# Side-chain replacements in an antibody Fv against a bacterial DUF503 protein

The target was a bacterial DUF503 domain-containing protein, possibly a single domain of it: MIIGTLIMSIHIPASESLKGKRAVLRSPLTRTRNSFNVSIAEVDHLDKWQRATIGVACVNTDQKHANATLDKVVELWNRESDLQILDYDISLETIGLEWS

The starting binder was an antibody Fv: VH: QVHLEESGGGLVKPGGSLRLSCVASGFTFSNYYMSWIRQAPGKGLEWLSYIFASGSDTSNADSMKGRFTISRDNARSSLYLQVHSLRVEDTAVYYCARNPPEKKRLPVVPFHWGQGTLVTVSS VL: QSALTQPPSASGTPGQRVTISCSGSSSNGGFLGVHWYQQLPGTAPKLLIYSNDQRPSGVPDRFSGSRSGTSASLAISGLRSEDEADYYCAALDVFTEATVFGTGTKVTVL

Predicted complex (target, then binder):
């Protein structure tokens, strides 16, 4: 079993309120949920007007497919005009089940 | 040819001020994040700040806390660091660096560096 | 109080492989991608590796990076005398929103 994770550090330069931030994030969050078999949420800096940390997770049997899915999520977010990805990291973990 | 040339360093007394400058050439300056990093003699690298391509926003290390201000002038292809209330521990080589442009899948960290300008804070 | 810890020194003879570790102080891995810089004596740093394992144009393929959890590694294959330099890792700390440089490793070619 493969668990893939993605963390993105996001800057929203034109946001002047939490309401403004939520408005910017709503579309890419919704499109990510609709386009990919992943879980996605804002996981840190919830009180910041111009920052967001976005966490993404997926389960797969194939490490290459998990990586490709998370890579496509990064591309979707990179196309957003009202935000900037400052950095991101994709991590893939192989989880084995042992029976005895 | 990416070129970054820092200037404005020198000898200054504790409590003094300097304005460091970095003139850029060989690329469209207004498309790129820019940053300042310093290195005290015989010590490691310390990130200070980066500034958005438009100059509309910045990210700053806690060590800058009200004493240093990053700015840019895109019409002059220039990056600045205004330093106030200098202390002996601010003695370092100060580097200008170019980060990636906005809207690339690249981390906002230095990709190209200038040669640095030395600031010496001494009585 | 985020830190990236590196060994203070490493050494090898010409042609050998040298590896440099970079470890975060946080057990939960608050750092994003790990980047590597080379600083030759008396010069400005130069980017060698970004985003754990990506080599910018112009960097020889004998430099490679890897990442496992909260630990990263730079490998220099076919060590040459011109590789004698200080090497720094760097990462964005996602919680403090600051870029952190590692403590630095001096590589000596024997």
């Amino acid at each position: 079993m493969i668990i893939g994770t993605l963390i993105m550090s996001i800057h929203i330069p034109a946001s002047e309120s939490l309401k403004g931030k939520r408005a910017v994030l709503r579309s890419p969050l919704t499109r990510t949920r609709n386009s990919f078999n992943v879980s996605i949420a804002e996981v840190d800096h919830l009180d910041k007007w111009q920052r967001a940390t976005i966490g993404v997770a997926c389960v797969n049997t194939d490490q290459k497919h998990a990586n490709a899915t998370l890579d496509k999520v990064v591309e979707l977010w990179n196309r957003e005009s009202d935000l900037q990805i400052l950095d991101y990291d994709i991590s893939l973990e192989t989880i084995g089940l042992e029976w005895s | 040819q990416v070129h970054l040339e820092e200037s404005g360093g020198g000898l200054v007394k504790p409590g003094g001020s300097l304005r460091l400058s970095c003139v850029a050439s060989g690329f469209t300056f207004s498309n790129y994040y820019m940053s300042w990093i310093r290195q005290a003699p015989g010590k490691g690298l310390e990130w200070l700040s980066y500034i958005f391509a438009s100059g509309s926003d910045t990210s700053n290390a806690d060590s800058m806390k009200g004493r240093f201000t990053i700015s840019r002038d895109n019409a002059r292809s220039s990056l600045y660091l205004q330093v106030h209330s200098l202390r002996v521990e601010d003695t370092a080589v100060y580097y200008c660096a170019r980060n990636p442009p906005e809207k690339k899948r690249l981390p906002v960290v230095p990709f190209h560096w200038g040669q640095g300008t030395l600031v010496t804070v001494s009585s | 109080q985020s830190a990236l810890t590196q060994p203070p020194s490493a050494s090898g003879t010409p042609g050998q492989r040298v590896t440099i570790s970079c470890s975060g102080s946080s057990s939960n891995g608050g750092f994003l991608g790990v980047h590597w810089y080379q600083q030759l004596p008396g010069t400005a740093p130069k980017l060698l590796i970004y985003s754990n394992d990506q080599r910018p144009s112009g960097v020889p393929d004998r430099f490679s990076g890897s990442r496992s959890g909260t630990s990263a590694s730079l490998a220099i294959s076919g060590l040459r005398s011109e590789d004698e330099a200080d090497y720094y890792c760097a990462a964005l700390d996602v919680f403090t929103e600051a870029t952190v440089f590692g403590t630095g490793t001096k590589v000596t070619v024997l």

Binder residues are marked HC (heavy chain) or LC (light chain), and unmarked residues belong to the target. Numbering runs sequentially along each chain rather than following an antibody scheme. All structures and outcomes here were computed, with each verdict drawn from a predicted interface and none from an assay.

The site centred on a target strand running from Q84 to D89. Nearby lay further strand residues (I7, S9, H11, D44, R51, T53), the loop residues P13 and H45, and a helix bearing D71, V74, E75 and N78. In the starting model, the HC CDR-H3 loop met the central strand and the helix, CDR-H2 lay by H11, and the light chain reached from D87 and D89 across to H45 and R51. Each variant was built from, and compared with, the best design up to that point, called the current lead.

## LC V94A

The replacement LC V94A, in CDR-L3, was predicted to strengthen binding. Valine had rested against T53 and made a backbone hydrogen bond to H45, whereas alanine bonded to T53 through its backbone. HC K103 also gained a hydrogen bond to the backbone of N78. Removing the branched side chain may have let the loop settle closer to the strand. This variant became the current lead.

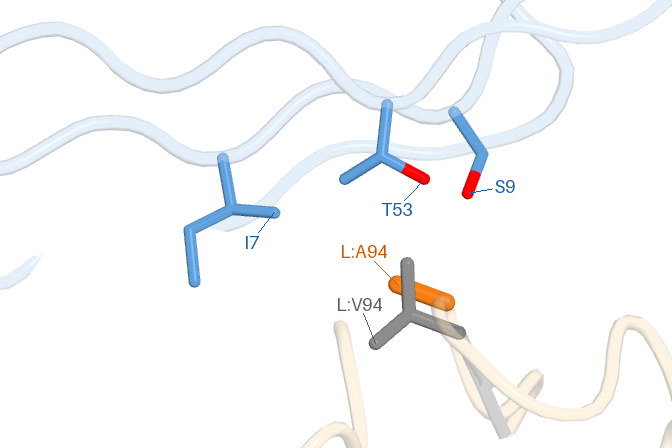
LC V94A near I7, S9 and T53, with the old side chain in gray, the new one in orange and target residues in blue. These views use one predicted model apiece and draw its polar contacts as dashes; the text goes by what most predictions agree on, which may be fewer bonds.

## LC L32K

With LC L32K in CDR-L1, the modelled interaction got weaker. Leucine had nestled against I7, D87, Y88 and D89. The Fv now adopted a different pose, in which lysine touched L86 and hydrogen-bonded to the backbone of I85. Although the original patch was acidic, leucine's compact hydrocarbon apparently suited it better than a flexible positive charge. Leucine was kept.

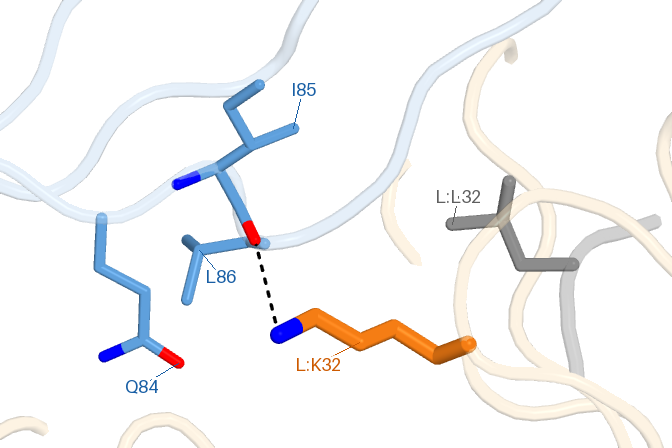
LC L32K near Q84, I85 and L86, with the old binder laid onto the new pose.

## LC G33Y and LC A94P

Together, LC G33Y and LC A94P were predicted to diminish binding sharply. Glycine had only grazed D87, Y88 and D89, and alanine had supplied the backbone bond to T53. The variant could not be placed reliably on the target, so its contacts were unknown. Tyrosine adds considerable bulk, while proline restricts the backbone and removes its amide hydrogen. Either might have been responsible, and neither was retained.

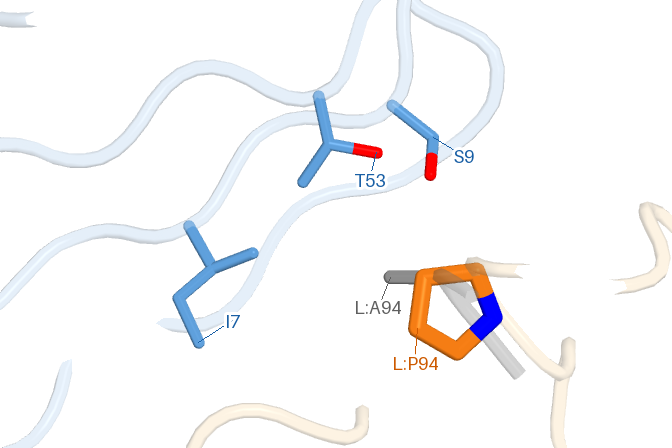
LC A94P near I7, S9 and T53, with the variant laid onto the earlier design's pose.

## HC F52Y

The CDR-H2 replacement HC F52Y came out far behind in the prediction. Phenylalanine had lain against H11 and P13, but tyrosine yielded no trustworthy binding arrangement. The two differ only by a hydroxyl group, which may have lacked room or a polar partner, although there were no contacts to confirm this. The current lead stood.

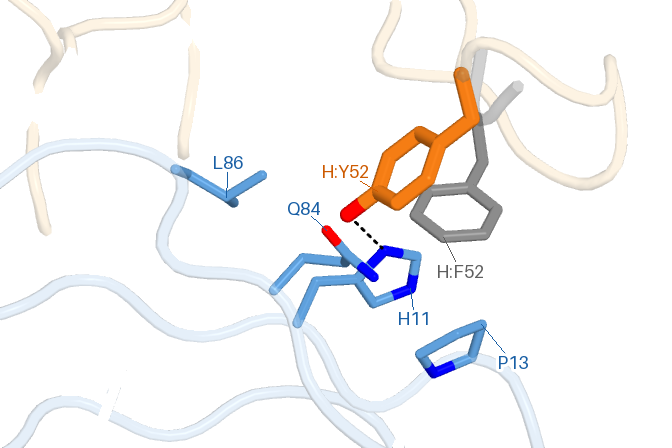
HC F52Y with target residues H11, P13, Q84 and L86.

## LC G33S and LC E97D

The modelled interface improved when LC G33S was combined with LC E97D. Serine made a hydrogen bond to D87, which glycine had merely brushed. In CDR-L3, aspartate preserved glutamate's salt bridge to R51 and its contact with H45, and it added a hydrogen bond to H45 while giving up some packing against R51. Both short polar side chains thus found partners, though their contributions could not be separated. Both were carried forward.

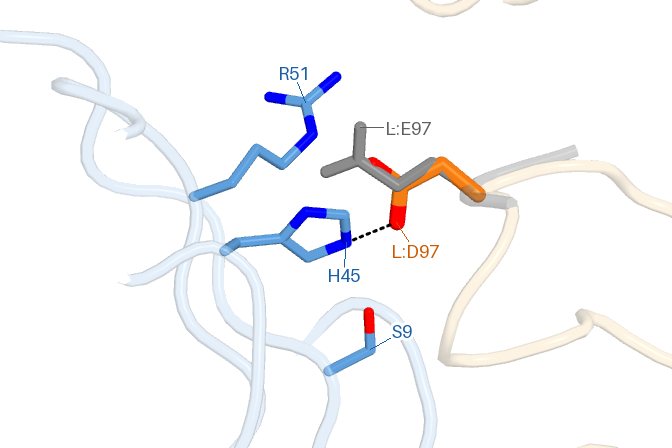
LC E97D beside S9, H45 and R51.

## HC T58I and HC E102V

Pairing HC T58I with HC E102V was predicted to boost binding. In CDR-H2, threonine's backbone bond to R51 gave way to isoleucine contacts with H11 and L86. Position 102, in CDR-H3, only skimmed Q84 both before and after.

The neighbours rearranged as well. HC Y33 gained contacts with H11 and L86 and a hydrogen bond to H11, while HC Y50 left L86 and HC D57 left H11. A better-fitted hydrophobic cluster is a plausible explanation, but removing a negative charge near an acidic target could also have helped. The double variant became the current lead.

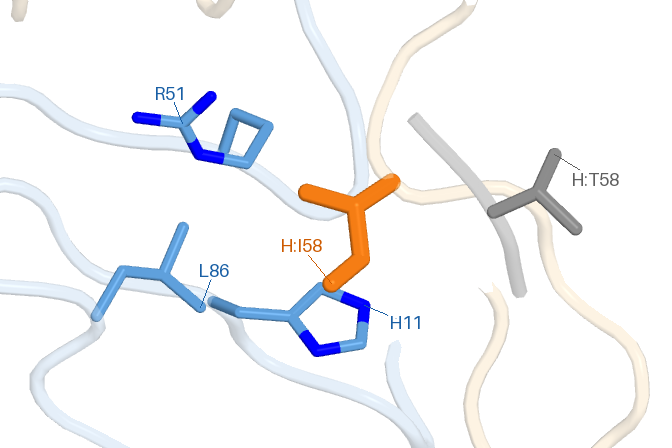
HC T58I beside H11, R51 and L86.

## HC K103V and LC L92I

Combining HC K103V with LC L92I made the modelled interaction much weaker. Lysine had hydrogen-bonded to the backbones of N78, E80 and L83, and its own backbone had bonded to Q84. Valine, short and without a side-chain donor, kept only a glancing contact with Q84. In CDR-L3, leucine's packing against L86 dwindled to a faint approach by isoleucine, and HC I58 also lost L86. The missing lysine bonds probably mattered, but both sites had suffered. Neither replacement was kept.

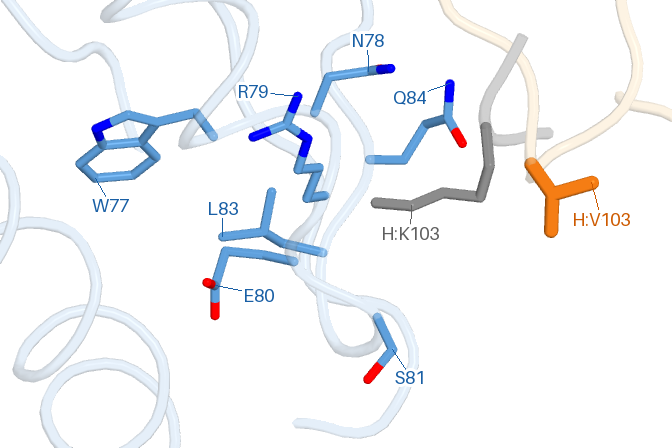
HC K103V beside the target segment that includes N78, E80, L83 and Q84.

## LC L32Y

LC L32Y was predicted to weaken binding substantially. Tyrosine kept leucine's contacts with I7, D87 and Y88, lost D89, and extended to M8, S9 and a hydrogen bond with T53. LC S33 and LC N52 gained hydrogen bonds too. However, LC A94 lost its bond to T53, LC F95 left D44, and HC I58 left L86. The larger ring seems to have made its new contacts at its neighbours' expense, and leucine stayed.

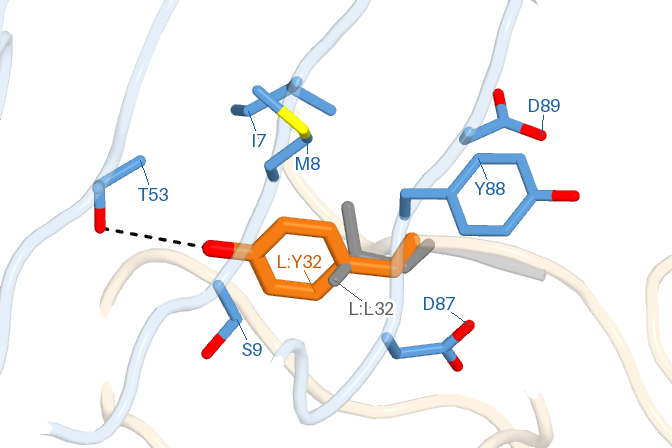
LC L32Y among I7, M8, S9, T53, D87, Y88 and D89.

## HC F52V

The modelled interface deteriorated with HC F52V. Valine still touched H11 but no longer reached P13. HC Y33 lost its packing against H11 and Q84, and HC I58 lost H11, while HC D57 picked up Q50. Taken with the tyrosine result, this suggested that the site favoured a ring large enough to span H11 and P13 but without a polar tip. Phenylalanine was retained.

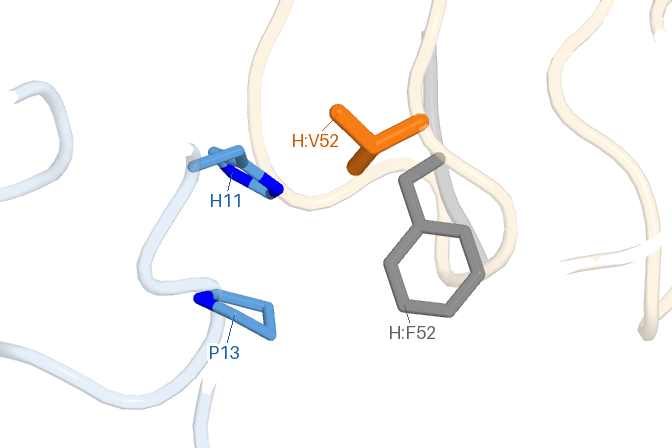
HC F52V beside H11 and P13.

## HC K103G and HC R105P

The variant carrying HC K103G and HC R105P fell well behind in the prediction. Glycine replaced lysine's network with just a backbone bond to N78. Arginine had formed salt bridges with D71 and E75, lain along V74 and N78, and hydrogen-bonded to Y88; proline touched only N78. Adjacent CDR-H3 residues found new contacts with Q84 and D87, evidently too little to compensate. Losing both long basic side chains beside an acidic helix was a likely cause, though altered loop geometry may have contributed. The pair was discarded.

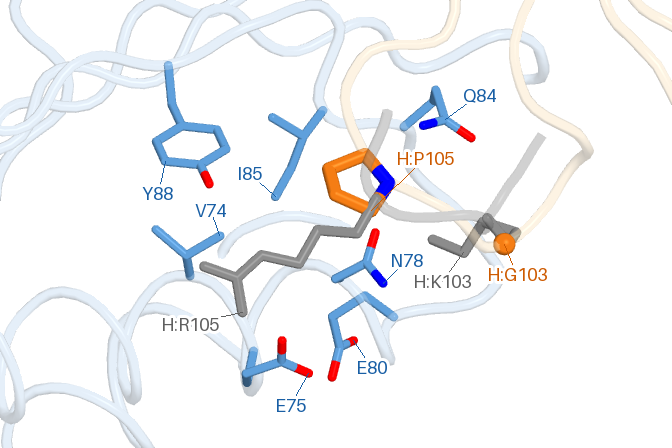
HC K103G and HC R105P near V74, E75, N78, E80, Q84 and Y88.

## HC V108M

HC V108M, in CDR-H3, was predicted to diminish binding. Like valine, methionine touched L86 and shared a backbone-to-backbone hydrogen bond with it, so the local contacts did not explain the result. Elsewhere, HC Y33 and HC I58 lost packing against H11 as HC D57 returned to it. The longer side chain may have nudged that cluster out of place. Valine remained.

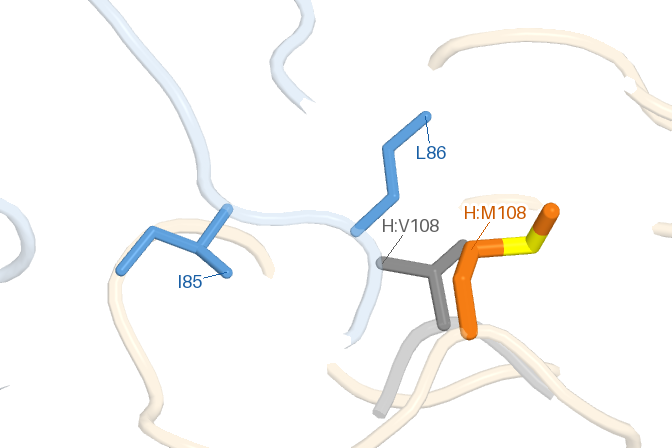
HC V108M beside I85 and L86.

## HC K103V and LC D97Q

With HC K103V and LC D97Q, the modelled interface deteriorated markedly. Valine made no persistent target contact in place of lysine's hydrogen bonds. Glutamine touched and hydrogen-bonded to both H45 and R51, but being neutral it could not preserve aspartate's salt bridge. HC F52 also lost P13, and HC I58 lost H11 and L86. Every variant lacking HC K103 had fared badly in the prediction, yet each carried a second replacement, so the lysine's role remained an inference. The current lead was unchanged.

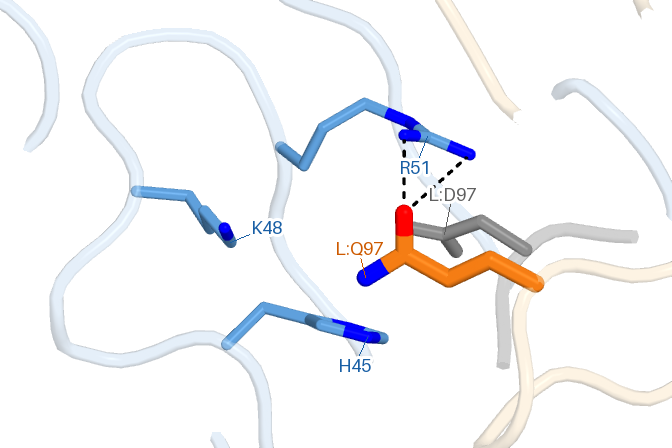
LC D97Q beside H45, K48 and R51.

## HC L106N and LC N52P

HC L106N together with LC N52P was predicted to weaken binding greatly. In CDR-H3, leucine had scarcely met I85 and L86, whereas asparagine lay against D87. In CDR-L2, proline lost the original asparagine's marginal contact with D89. These small changes did not account for so large a decline. An indirect effect on loop shape was possible, since HC Y33 and HC I58 lost packing against H11 and HC F52 left P13. Both replacements were dropped.

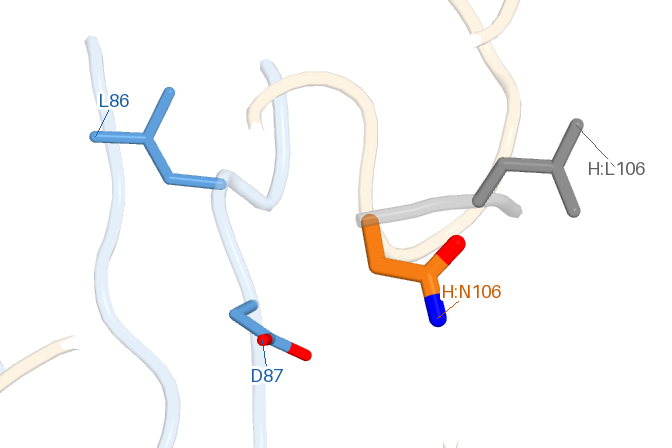
HC L106N beside L86 and D87.

## LC L32R

The modelled interaction became far weaker with LC L32R. Arginine retained contacts with I7, D87 and Y88 and hydrogen-bonded to S9, but it lost D89 and formed no salt bridge with either aspartate. The surrounding changes matched those seen with tyrosine, including the loss of the LC A94 bond to T53 and the LC F95 contact with D44. Lysine, tyrosine and arginine are all longer and more polar than leucine, which suggested a compact hydrophobic requirement here. Leucine again stayed.

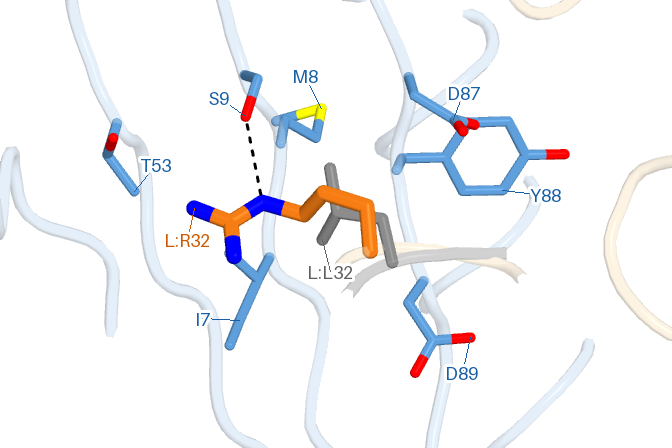
LC L32R among I7, S9, T53, D87, Y88 and D89.

## HC S56R and LC A94D

The combination of HC S56R and LC A94D came out a long way behind in the prediction. In CDR-H2, serine had been at the fringe of Q50, and arginine found no stable partner. Aspartate kept alanine's backbone bond to H45 and added side-chain hydrogen bonds to S9 and T53 and a salt bridge to R51, but it also sat close to the like-charged D44. LC F95 lost D44, and HC I58 lost H11 and L86. Repulsion may have outweighed the new bonds, although the arginine could not be excluded as a cause. Neither was adopted.

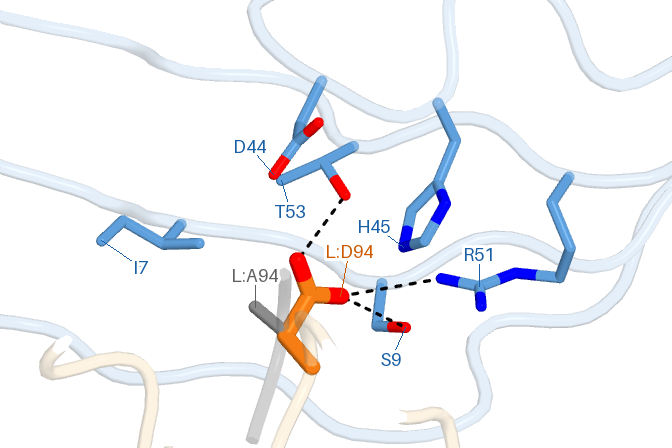
LC A94D among I7, S9, D44, H45, R51 and T53.

## The resulting design

The best design carried HC T58I and E102V with LC G33S, V94A and E97D. It was predicted to bind far more strongly than the starting Fv, and its interface was modelled with confidence.

Its sequence was: VH: QVHLEESGGGLVKPGGSLRLSCVASGFTFSNYYMSWIRQAPGKGLEWLSYIFASGSDISNADSMKGRFTISRDNARSSLYLQVHSLRVEDTAVYYCARNPPVKKRLPVVPFHWGQGTLVTVSS VL: QSALTQPPSASGTPGQRVTISCSGSSSNGGFLSVHWYQQLPGTAPKLLIYSNDQRPSGVPDRFSGSRSGTSASLAISGLRSEDEADYYCAALDAFTDATVFGTGTKVTVL

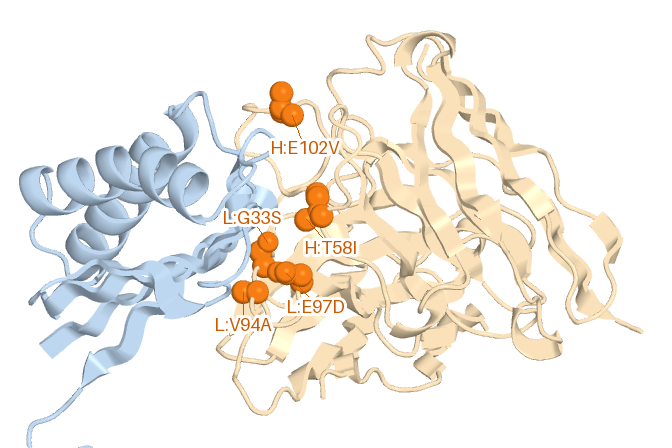
The whole final complex, with the target in pale blue, the binder in pale orange and side chains that differ from the start as orange spheres.

## What this target wants from a binder

Along the central strand and beside H11, the predictions favoured well-fitted, largely nonpolar side chains. These were phenylalanine at HC 52 against H11 and P13, valine at HC 108 against L86, and leucine at LC 32 between I7 and Y88. HC Y33, HC I58 and LC L92 completed the packing around L86, and HC P107 lay against D87.

Polar contacts surrounded this core. The preferred model used long basic residues at HC 103 and HC 105, for the backbone around N78 to L83 and for D71 and E75 respectively. It placed the hydrogen-bonding LC S33 and LC H35 at D87, LC R67 at D89, and a short acid at LC 97 facing H45 and R51. Alanine at LC 94 let the backbone meet H45 and T53. Of these polar and small residues, only the alanine was tested alone.

The predictions argued against longer polar residues at LC 32, tyrosine or valine at HC 52, and methionine at HC 108. Less directly, they disfavoured removing the CDR-H3 lysine and arginine, introducing proline into the contact loops, and placing an acid beside D44. New local contacts tended not to pay when the existing ones around H11, L86 and T53 were lost.